# Reading a minibinder's interface with PilM

The target is the bacterial pilus assembly protein PilM: LPMGANTIGILDIGNTMTTLSVMQNGKIIYTREQVFGGKQLTLEIQSRYGLSLEEASRAKKDRSLPDDYEIEVLDPFLDAVVQQAARSLQFFFSSSQFNEIDHILLA

The starting design is a 66-residue minibinder: PRRIRAAANDAFLELLNAMRHGKKGGDRERARERVKELLRDYVEEFADDDDPADAEEVYEAFLRRA

Predicted complex (target, then binder):
């Protein structure tokens, strides 16, 4: 994709940190880090279902959680993820001369 | 180990465009739901890793796939 791929957003959602990097012409032109990640999901699972941290992490991956997990735990967490990503992007647009991103990648 | 989910994310761009154009209600909510759907498997499978991706490597890998 050589044409039109000049500004690329890269979103890295880790366990403890979520990072937005914006690349243009092979250079990082913007980076924003937030203390936010999958740990929050694991902690909520642990709290709601009375599991150890290891049990919650395992149950998350193999999807062996009660019927209310998706609505009561996962969906609100996904809302928070979307909100954090959107805020980082809006901040990038308000703090820079650039007003478009051509692609957003999940790392 | 590095993760690369280099699929173009039309859902993210769709949400971003809806937010920038001041759209509210149904179009914004539909785009929001598509992004959440995209993220569901990702956050359950991959977001327990503290080894951050190298943005330059992700970028170069994306360009090679294009």
């Amino acid at each position: 994709l050589p044409m039109g791929a000049n500004t690329i957003g890269i979103l890295d959602i880790g366990n403890t940190m979520t990072t937005l990097s914006v690349m243009q012409n092979g250079k990082i032109i913007y980076t924003r880090e937030q203390v936010f990640g999958g740990k929050q999901l694991t902690l909520e699972i642990q709290s709601r279902y009375g599991l150890s941290l290891e049990e919650a992490s395992r149950a998350k991956k193999d999807r062996s959680l009660p019927d209310d997990y998706e609505i009561e735990v996962l969906d609100p967490f996904l809302d928070a993820v979307v909100q954090q990503a959107a805020r980082s992007l809006q901040f990038f647009f308000s703090s820079s001369q650039f007003n478009e991103i051509d692609h957003i990648l999940l790392a | 180990p590095r993760r690369i989910r280099a699929a173009a994310n039309d859902a993210f761009l769709e949400l971003l465009n809806a937010m920038r154009h001041g759209k509210k209600g149904g179009d914004r909510e539909r785009a929001r739901e598509r992004v959440k759907e995209l993220l569901r498997d990702y956050v359950e499978e991959f977001a327990d890793d503290d080894d951050p991706a190298d943005a330059e490597e992700v970028y170069e890998a994306f360009l090679r796939r294009a």

The site combines a hydrophobic strand (target Ile104 to Leu106), a helical face running from acidic Asp75 and Asp79 to nonpolar Leu89 and Phe93, and a basic patch at Lys60, Lys61 and Arg63. The binder meets it with a short strand, three helices and their loops. Every structure and outcome here is a computed prediction, untested by experiment. Each variant is built on the baseline, the best design up to that point, and compared with it.

## The binder's helices and the target's charged patches

What does M19L/E56R, in the first and third helices, do? Predicted binding is about the same, so the baseline stays. Leu19 keeps methionine's contact with target Ala86 but loses Gln90, while Arg56 adds a hydrogen bond to the backbone of target Gly26. The swaps may offset each other, or both may matter little.

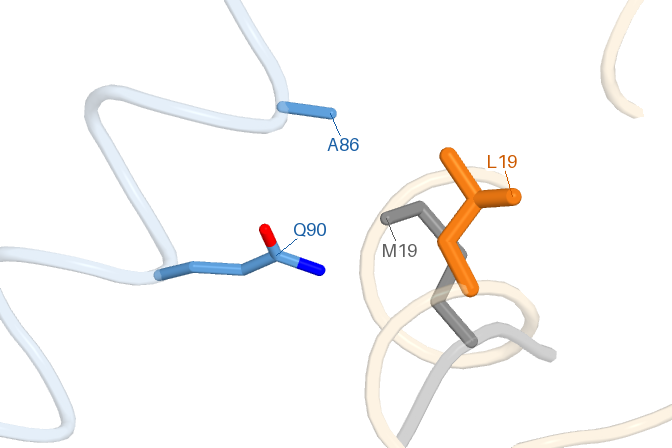
M19L beside target Ala86 and Gln90, with the old side chain gray, the new one orange and target residues blue. In every panel, a dashed line is a polar contact in that particular model; the text follows the consensus of the predictions, so the two can differ.

How does N9T/D41Q, in the first and second helices, compare? The modelled interface improves, and this variant becomes the baseline. Like asparagine, Thr9 hydrogen-bonds to the backbone of target Ile104, but it adds a backbone-to-backbone bond there and rests against His103. Gln41 gives up aspartate's salt bridge with target Arg63. Threonine's compact branch plausibly fits the strand's edge, though neither swap is tested alone.

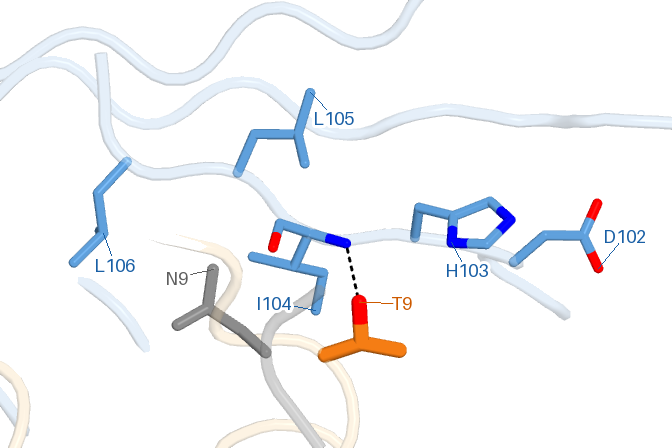
N9T beside target His103 and Ile104.

What follows from I4F/E44D, in the opening loop and second helix? Computed binding goes down. Phe4 lies against target Leu105 as isoleucine does, and Asp44 retains the salt bridge to target Arg63, so the swapped residues explain little. Elsewhere, binder Thr9 and Asp49 lose backbone pairing with target Ile104 and Asn15, suggesting a small shift in fit.

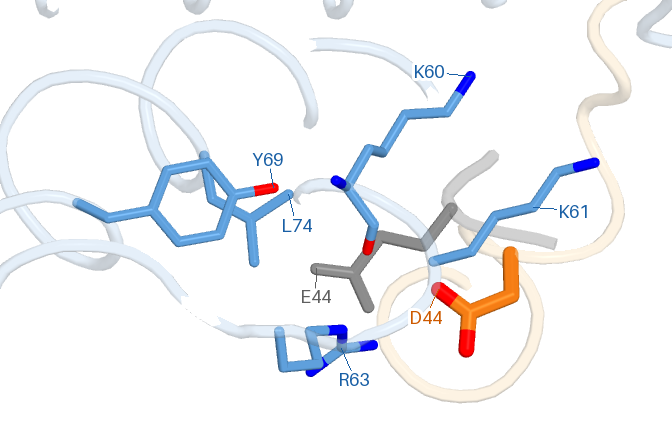
E44D among target Lys60, Lys61, Arg63 and Leu74.

Where does R40K/E56T, in the second and third helices, land? It scores below the baseline. Lys40 preserves arginine's salt bridge to target Glu70 and its packing with Leu74 and Leu78, and even avoids the nearby positive charge of Arg63. Thr56 only brushes target Met23, which glutamate rests against. These modest changes do not clearly explain the drop.

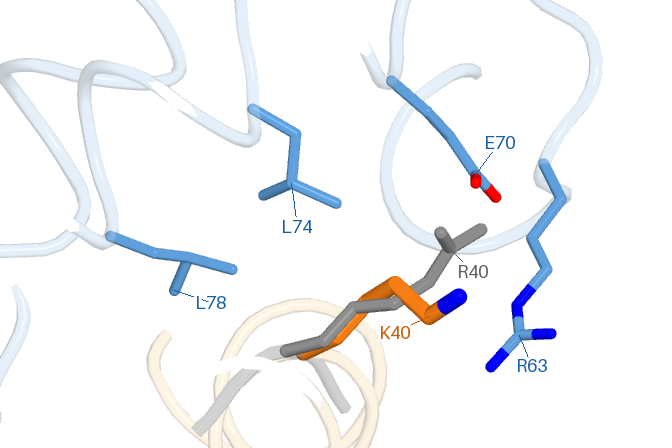
R40K with target Arg63, Glu70, Leu74 and Leu78.

What about K36N/A47H, in the second helix and the loop after it? Predicted binding is weaker. Binder Lys36 forms salt bridges with target Asp75 and Asp79 while its long stem lies over Leu78 and Val82; short, neutral asparagine keeps only Leu78. His47 loses alanine's backbone bond to target Asn15. Either loss could contribute.

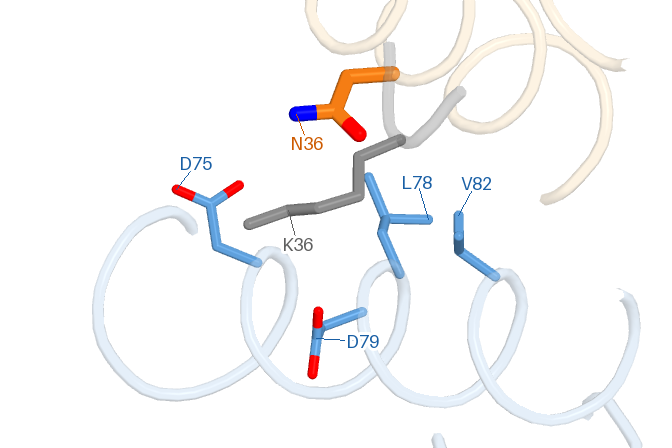
K36N facing target Asp75, Leu78, Asp79 and Val82.

How does L39A/E56M, in the second and third helices, fare? The modelled interface deteriorates. Binder Leu39 spans target Val81 and Leu106, whereas alanine reaches only Val81. Met56 maintains the contact with target Met23, so a gap in the hydrophobic packing at position 39 is the likelier cause.

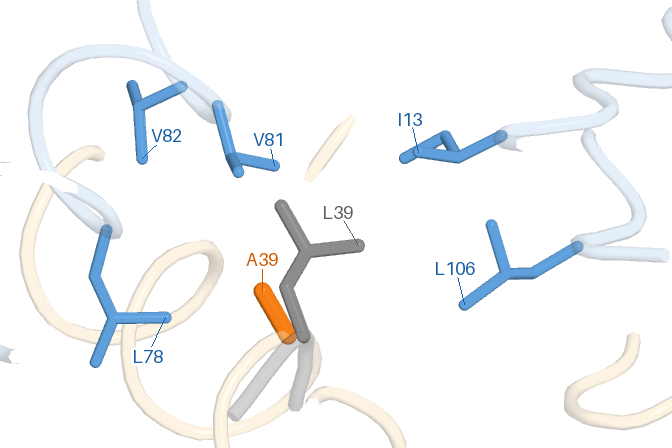
L39A near target Val81 and Leu106.

What happens with L39T/E44R, both in the second helix? Computed binding goes down. Threonine, like alanine, touches target Val81 but falls short of Leu106, supporting the idea that position 39 needs leucine's reach. Arg44 gains a salt bridge with target Glu70, but replaces the attraction to Arg63 with a potentially repulsive pairing of positive charges.

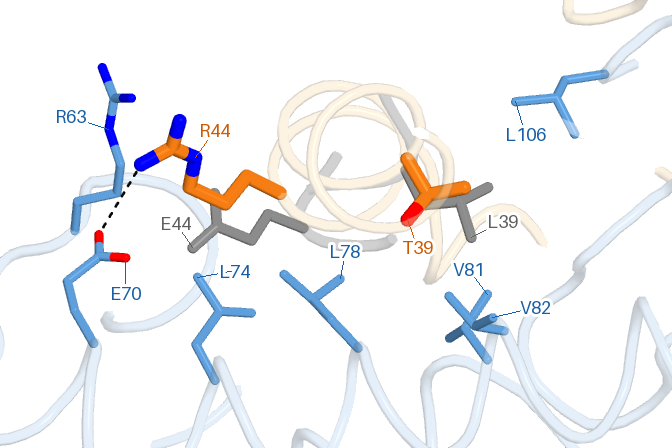
L39T/E44R with target Arg63, Glu70, Val81 and Leu106.

And K36A/L38V, also in the second helix? Predicted binding is much weaker. Ala36 retains target Leu78 but loses Val82 and the salt bridges to Asp75 and Asp79, echoing asparagine. Position 38 has little contact with the target as either leucine or valine. Losing the lysine probably matters, though valine, a poorer helix former, could add to the cost.

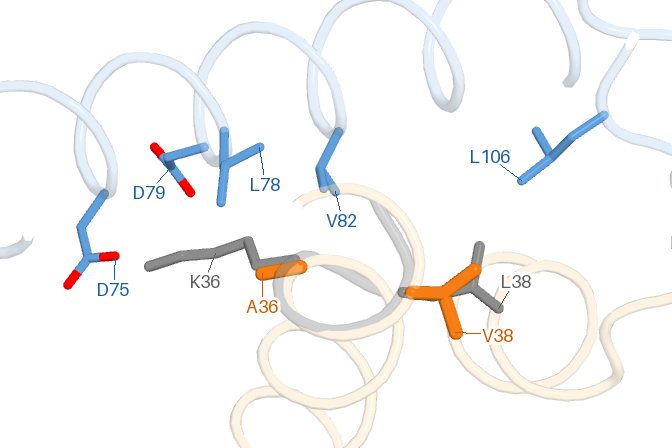
K36A/L38V with target Asp75, Asp79, Val82 and Leu106.

## Along the target strand and its neighboring loops

What is the effect of T9H/D48T, in the first helix and the loop after the second? This variant scores far below the baseline. His9 merely grazes target Ile104, losing threonine's hydrogen bonds and its contact with His103; the ring may be too bulky here. Neutral Thr48 also forfeits aspartate's salt bridges to target Lys60 and Lys61.

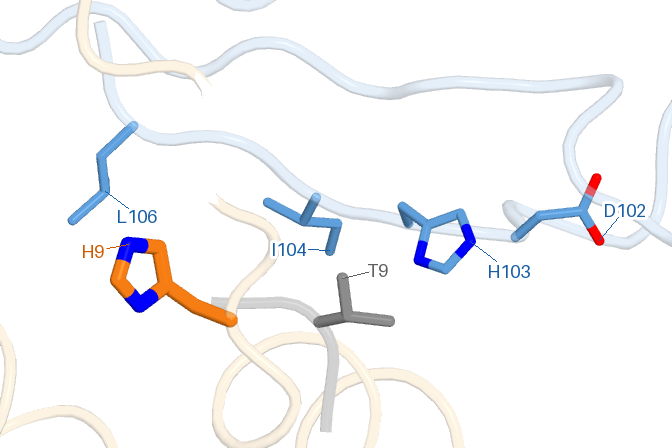
T9H beside target His103 and Ile104.

How does R40Q/Y42K, within the second helix, turn out? The modelled interface deteriorates sharply. Binder Tyr42 nestles among target Ile13, Leu106 and Ala107 and hydrogen-bonds to the backbones of Ile13 and Ala107. Lysine keeps only Leu106 and brings charge to a nonpolar spot. Gln40 holds on to target Leu74 but loses Glu70 and Leu78, so both swaps are suspects.

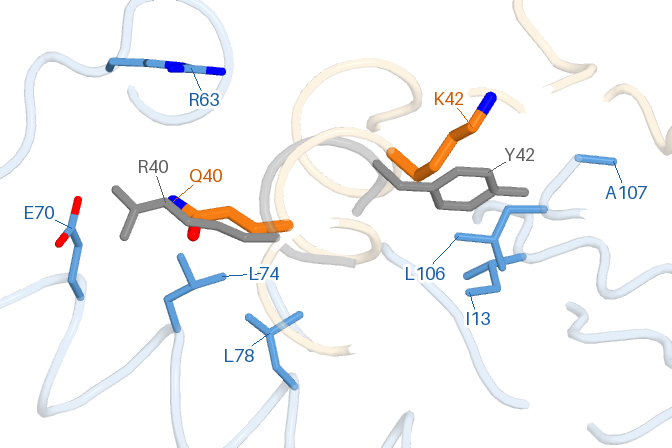
R40Q/Y42K with target Ile13, Glu70, Leu74, Leu78, Leu106 and Ala107.

What comes of A6I/M19Y, in the binder's strand and first helix? Computed binding goes down. Ile6 still pairs with the backbone of target Leu106, but its side chain now meets Leu105 instead. Binder Arg5 and Ala8 lose their backbone bonds to the target while Ala7 gains one, suggesting that the added bulk shifts the strand. Tyr19 simply retains the contact with target Ala86.

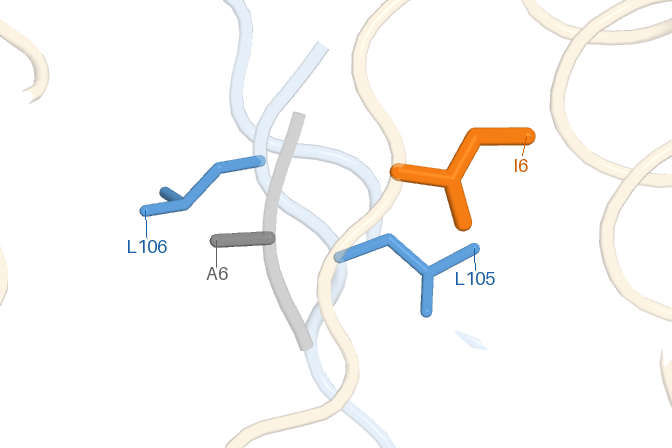
A6I beside target Leu105 and Leu106, with the old binder laid onto the new pose.

Where does E44F/F46V, at the end of the second helix, leave the design? Predicted binding is weaker. Phe44 exchanges the salt bridge with target Arg63 for packing against Leu74. Position 46 only skims target Ile13 with either side chain. A large nonpolar ring may be ill suited to this charged region, or Phe46 may support the binder's own fold.

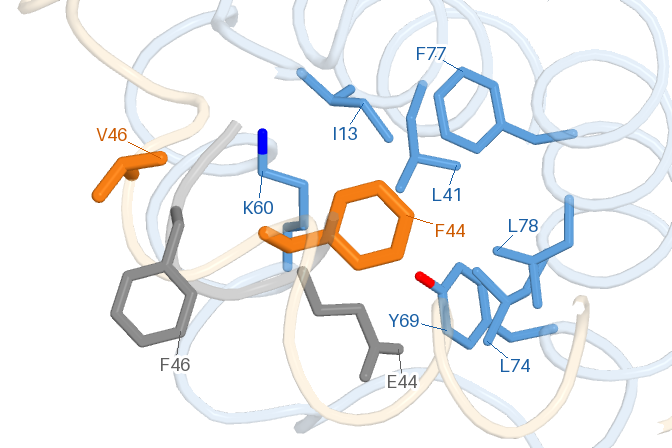
E44F/F46V near target Ile13, Leu74 and Phe77.

How does R3Q/F12L, in the opening loop and first helix, compare? It scores below the baseline. Binder Arg3 has only faint contacts to lose. Phe12, however, sits among target Leu11, Ala85, Leu89 and Ile104, and leucine no longer reaches Leu11. Binder Arg5 and Ala6 also lose their pairing with target Leu106. The aromatic ring probably fills this pocket better.

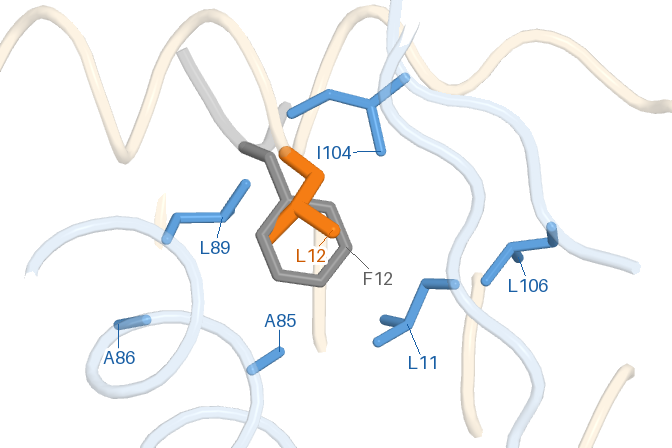
F12L among target Leu11, Ala85, Leu89 and Ile104.

What does A6G/D49S, in the strand and the loop after the second helix, bring? Predicted binding is stronger, and both swaps join the baseline. Gly6 keeps the backbone bond to target Leu106 while giving up alanine's side-chain contact, and Ser49 keeps the backbone bond to target Asn15. The contacts offer no clear reason for the gain, though together with the isoleucine variant it suggests that position 6 suits a small residue.

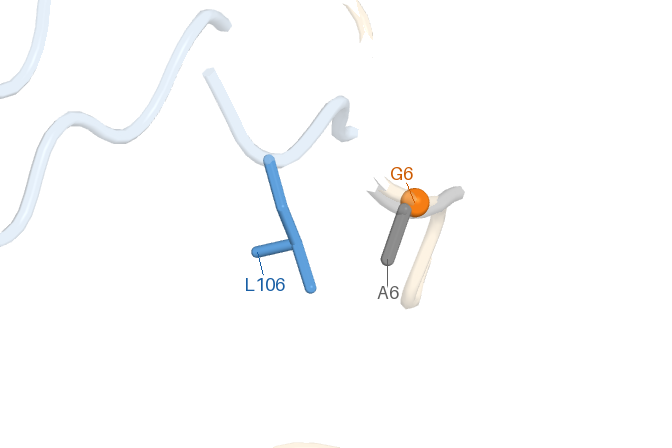
A6G beside target Leu106.

What happens with R5H/A47R, in the same strand and loop? Computed binding goes down steeply. His5 loses arginine's backbone pairing with target Leu106 and its contact with Ala107, and binder Gly6 and Ala8 come unpaired too. Arg47 gains a salt bridge to target Asp12 but loses alanine's backbone bonds to Asn15 and Gly38. As with histidine at 47, a larger side chain may displace the loop.

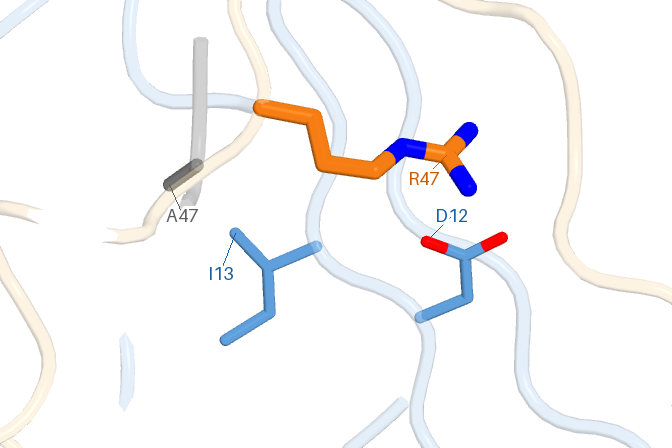
A47R near target Asp12 and Ile13, with the old binder laid onto the new pose.

How does A7S/L13K, in the strand and first helix, fare? The modelled interface improves, making this the new baseline. Binder Leu13 makes only glancing contact with target Ile101 and Ile104, whereas lysine lies along Asp102 and hydrogen-bonds to the backbones of Ile101 and Asp102. Ser7 remains marginal, but binder Thr9 regains its backbone pairing with target Ile104. Lysine's reach may help, as may a better-seated strand.

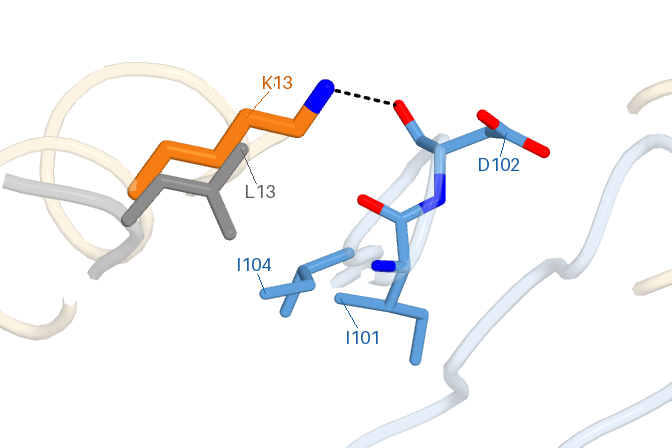
L13K with target Ile101, Asp102 and Ile104.

## Around the rim of the site

What does R2K/E44Q, in the opening loop and second helix, change? Predicted binding is essentially unchanged, and the baseline stays. Neither residue at position 2 holds a lasting contact with the target. Gln44 loses the salt bridge to target Arg63, so that bridge appears dispensable. Since variants with aspartate, arginine and phenylalanine score lower, size and polarity may matter more here than charge, although their partner swaps could be responsible.

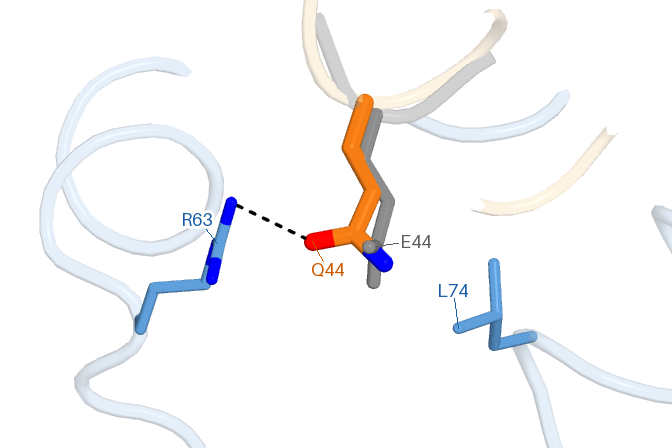
E44Q near target Arg63 and Leu74.

What follows from Y59V/F62Y, both in the third helix? The variant scores far below the baseline. Val59 still touches target Ile8 and Met23 and adds Ile10, but cannot make tyrosine's hydrogen bonds to the backbones of Asn25 and Gly26. Tyr62 keeps target Leu105 while losing Ile8 and His103, perhaps because its hydroxyl does not fit. The cost cannot be divided between the swaps.

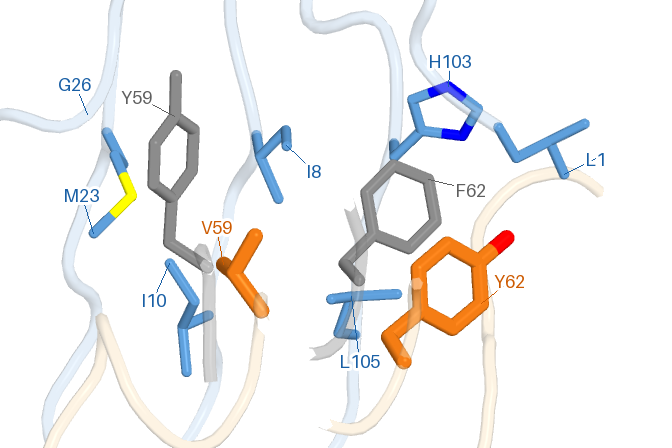
Y59V/F62Y with target Ile8, Met23, Gly26, His103 and Leu105.

How does K13M/K36R, in the first and second helices, compare? Computed binding holds about level, so neither swap is kept. Met13 trades lysine's hydrogen bonds for packing with target Phe93 and Glu100, suggesting that a long side chain can serve here in different ways. Arg36 loses target Asp75 and Val82 but keeps Leu78 and the Asp79 salt bridge. Unlike asparagine and alanine, it preserves length and positive charge, which may be enough.

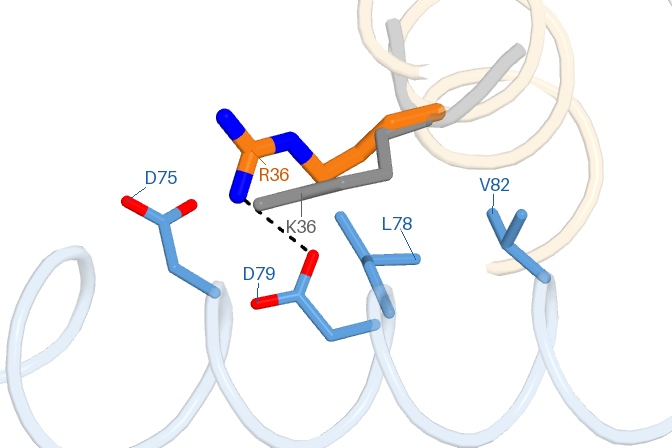
K36R facing target Asp75, Leu78, Asp79 and Val82.

## The whole interface

The best design carries A6G/A7S/N9T/L13K/D41Q/D49S. Its predicted binding is much stronger than that of the starting design, and its interface is modelled with confidence.

Its sequence is: PRRIRGSATDAFKELLNAMRHGKKGGDRERARERVKELLRQYVEEFADSDDPADAEEVYEAFLRRA

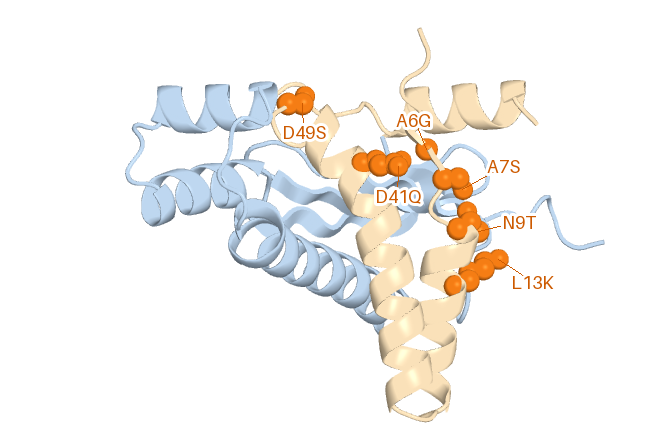
The final complex, with the target pale blue, the binder pale orange and side chains that differ from the start shown as orange spheres.

Because the swaps come in pairs, preferences at single positions remain inferences. The predictions favor a binder whose backbone pairs with target Ile104 and Leu106, with arginine retained at binder position 5, a very small residue at 6 and compact threonine at 9. Position 13 suits a long lysine or methionine, and a small alanine at 47 leaves its loop against target Asn15 and Gly38.

The favored hydrophobic anchors are binder Phe12 in the pocket by target Leu11, Leu39 reaching target Leu106, and Phe62 against target Ile8 and Leu105. Binder Tyr42 and Tyr59 combine packing with hydrogen bonds to the target's backbone. Among the charged positions, the predictions favor lysine or arginine at 36 facing target Asp79, arginine at 40 lying over target Leu74 and Leu78, and aspartate at 48 near target Lys61. Salt bridges to target Arg63 appear optional.

The changes to avoid, on these predictions, are shrinking the anchors, replacing the aromatics, putting a short neutral residue at 36, and adding bulk at 6, 9 or 47, where the binder's backbone lies close against the target's.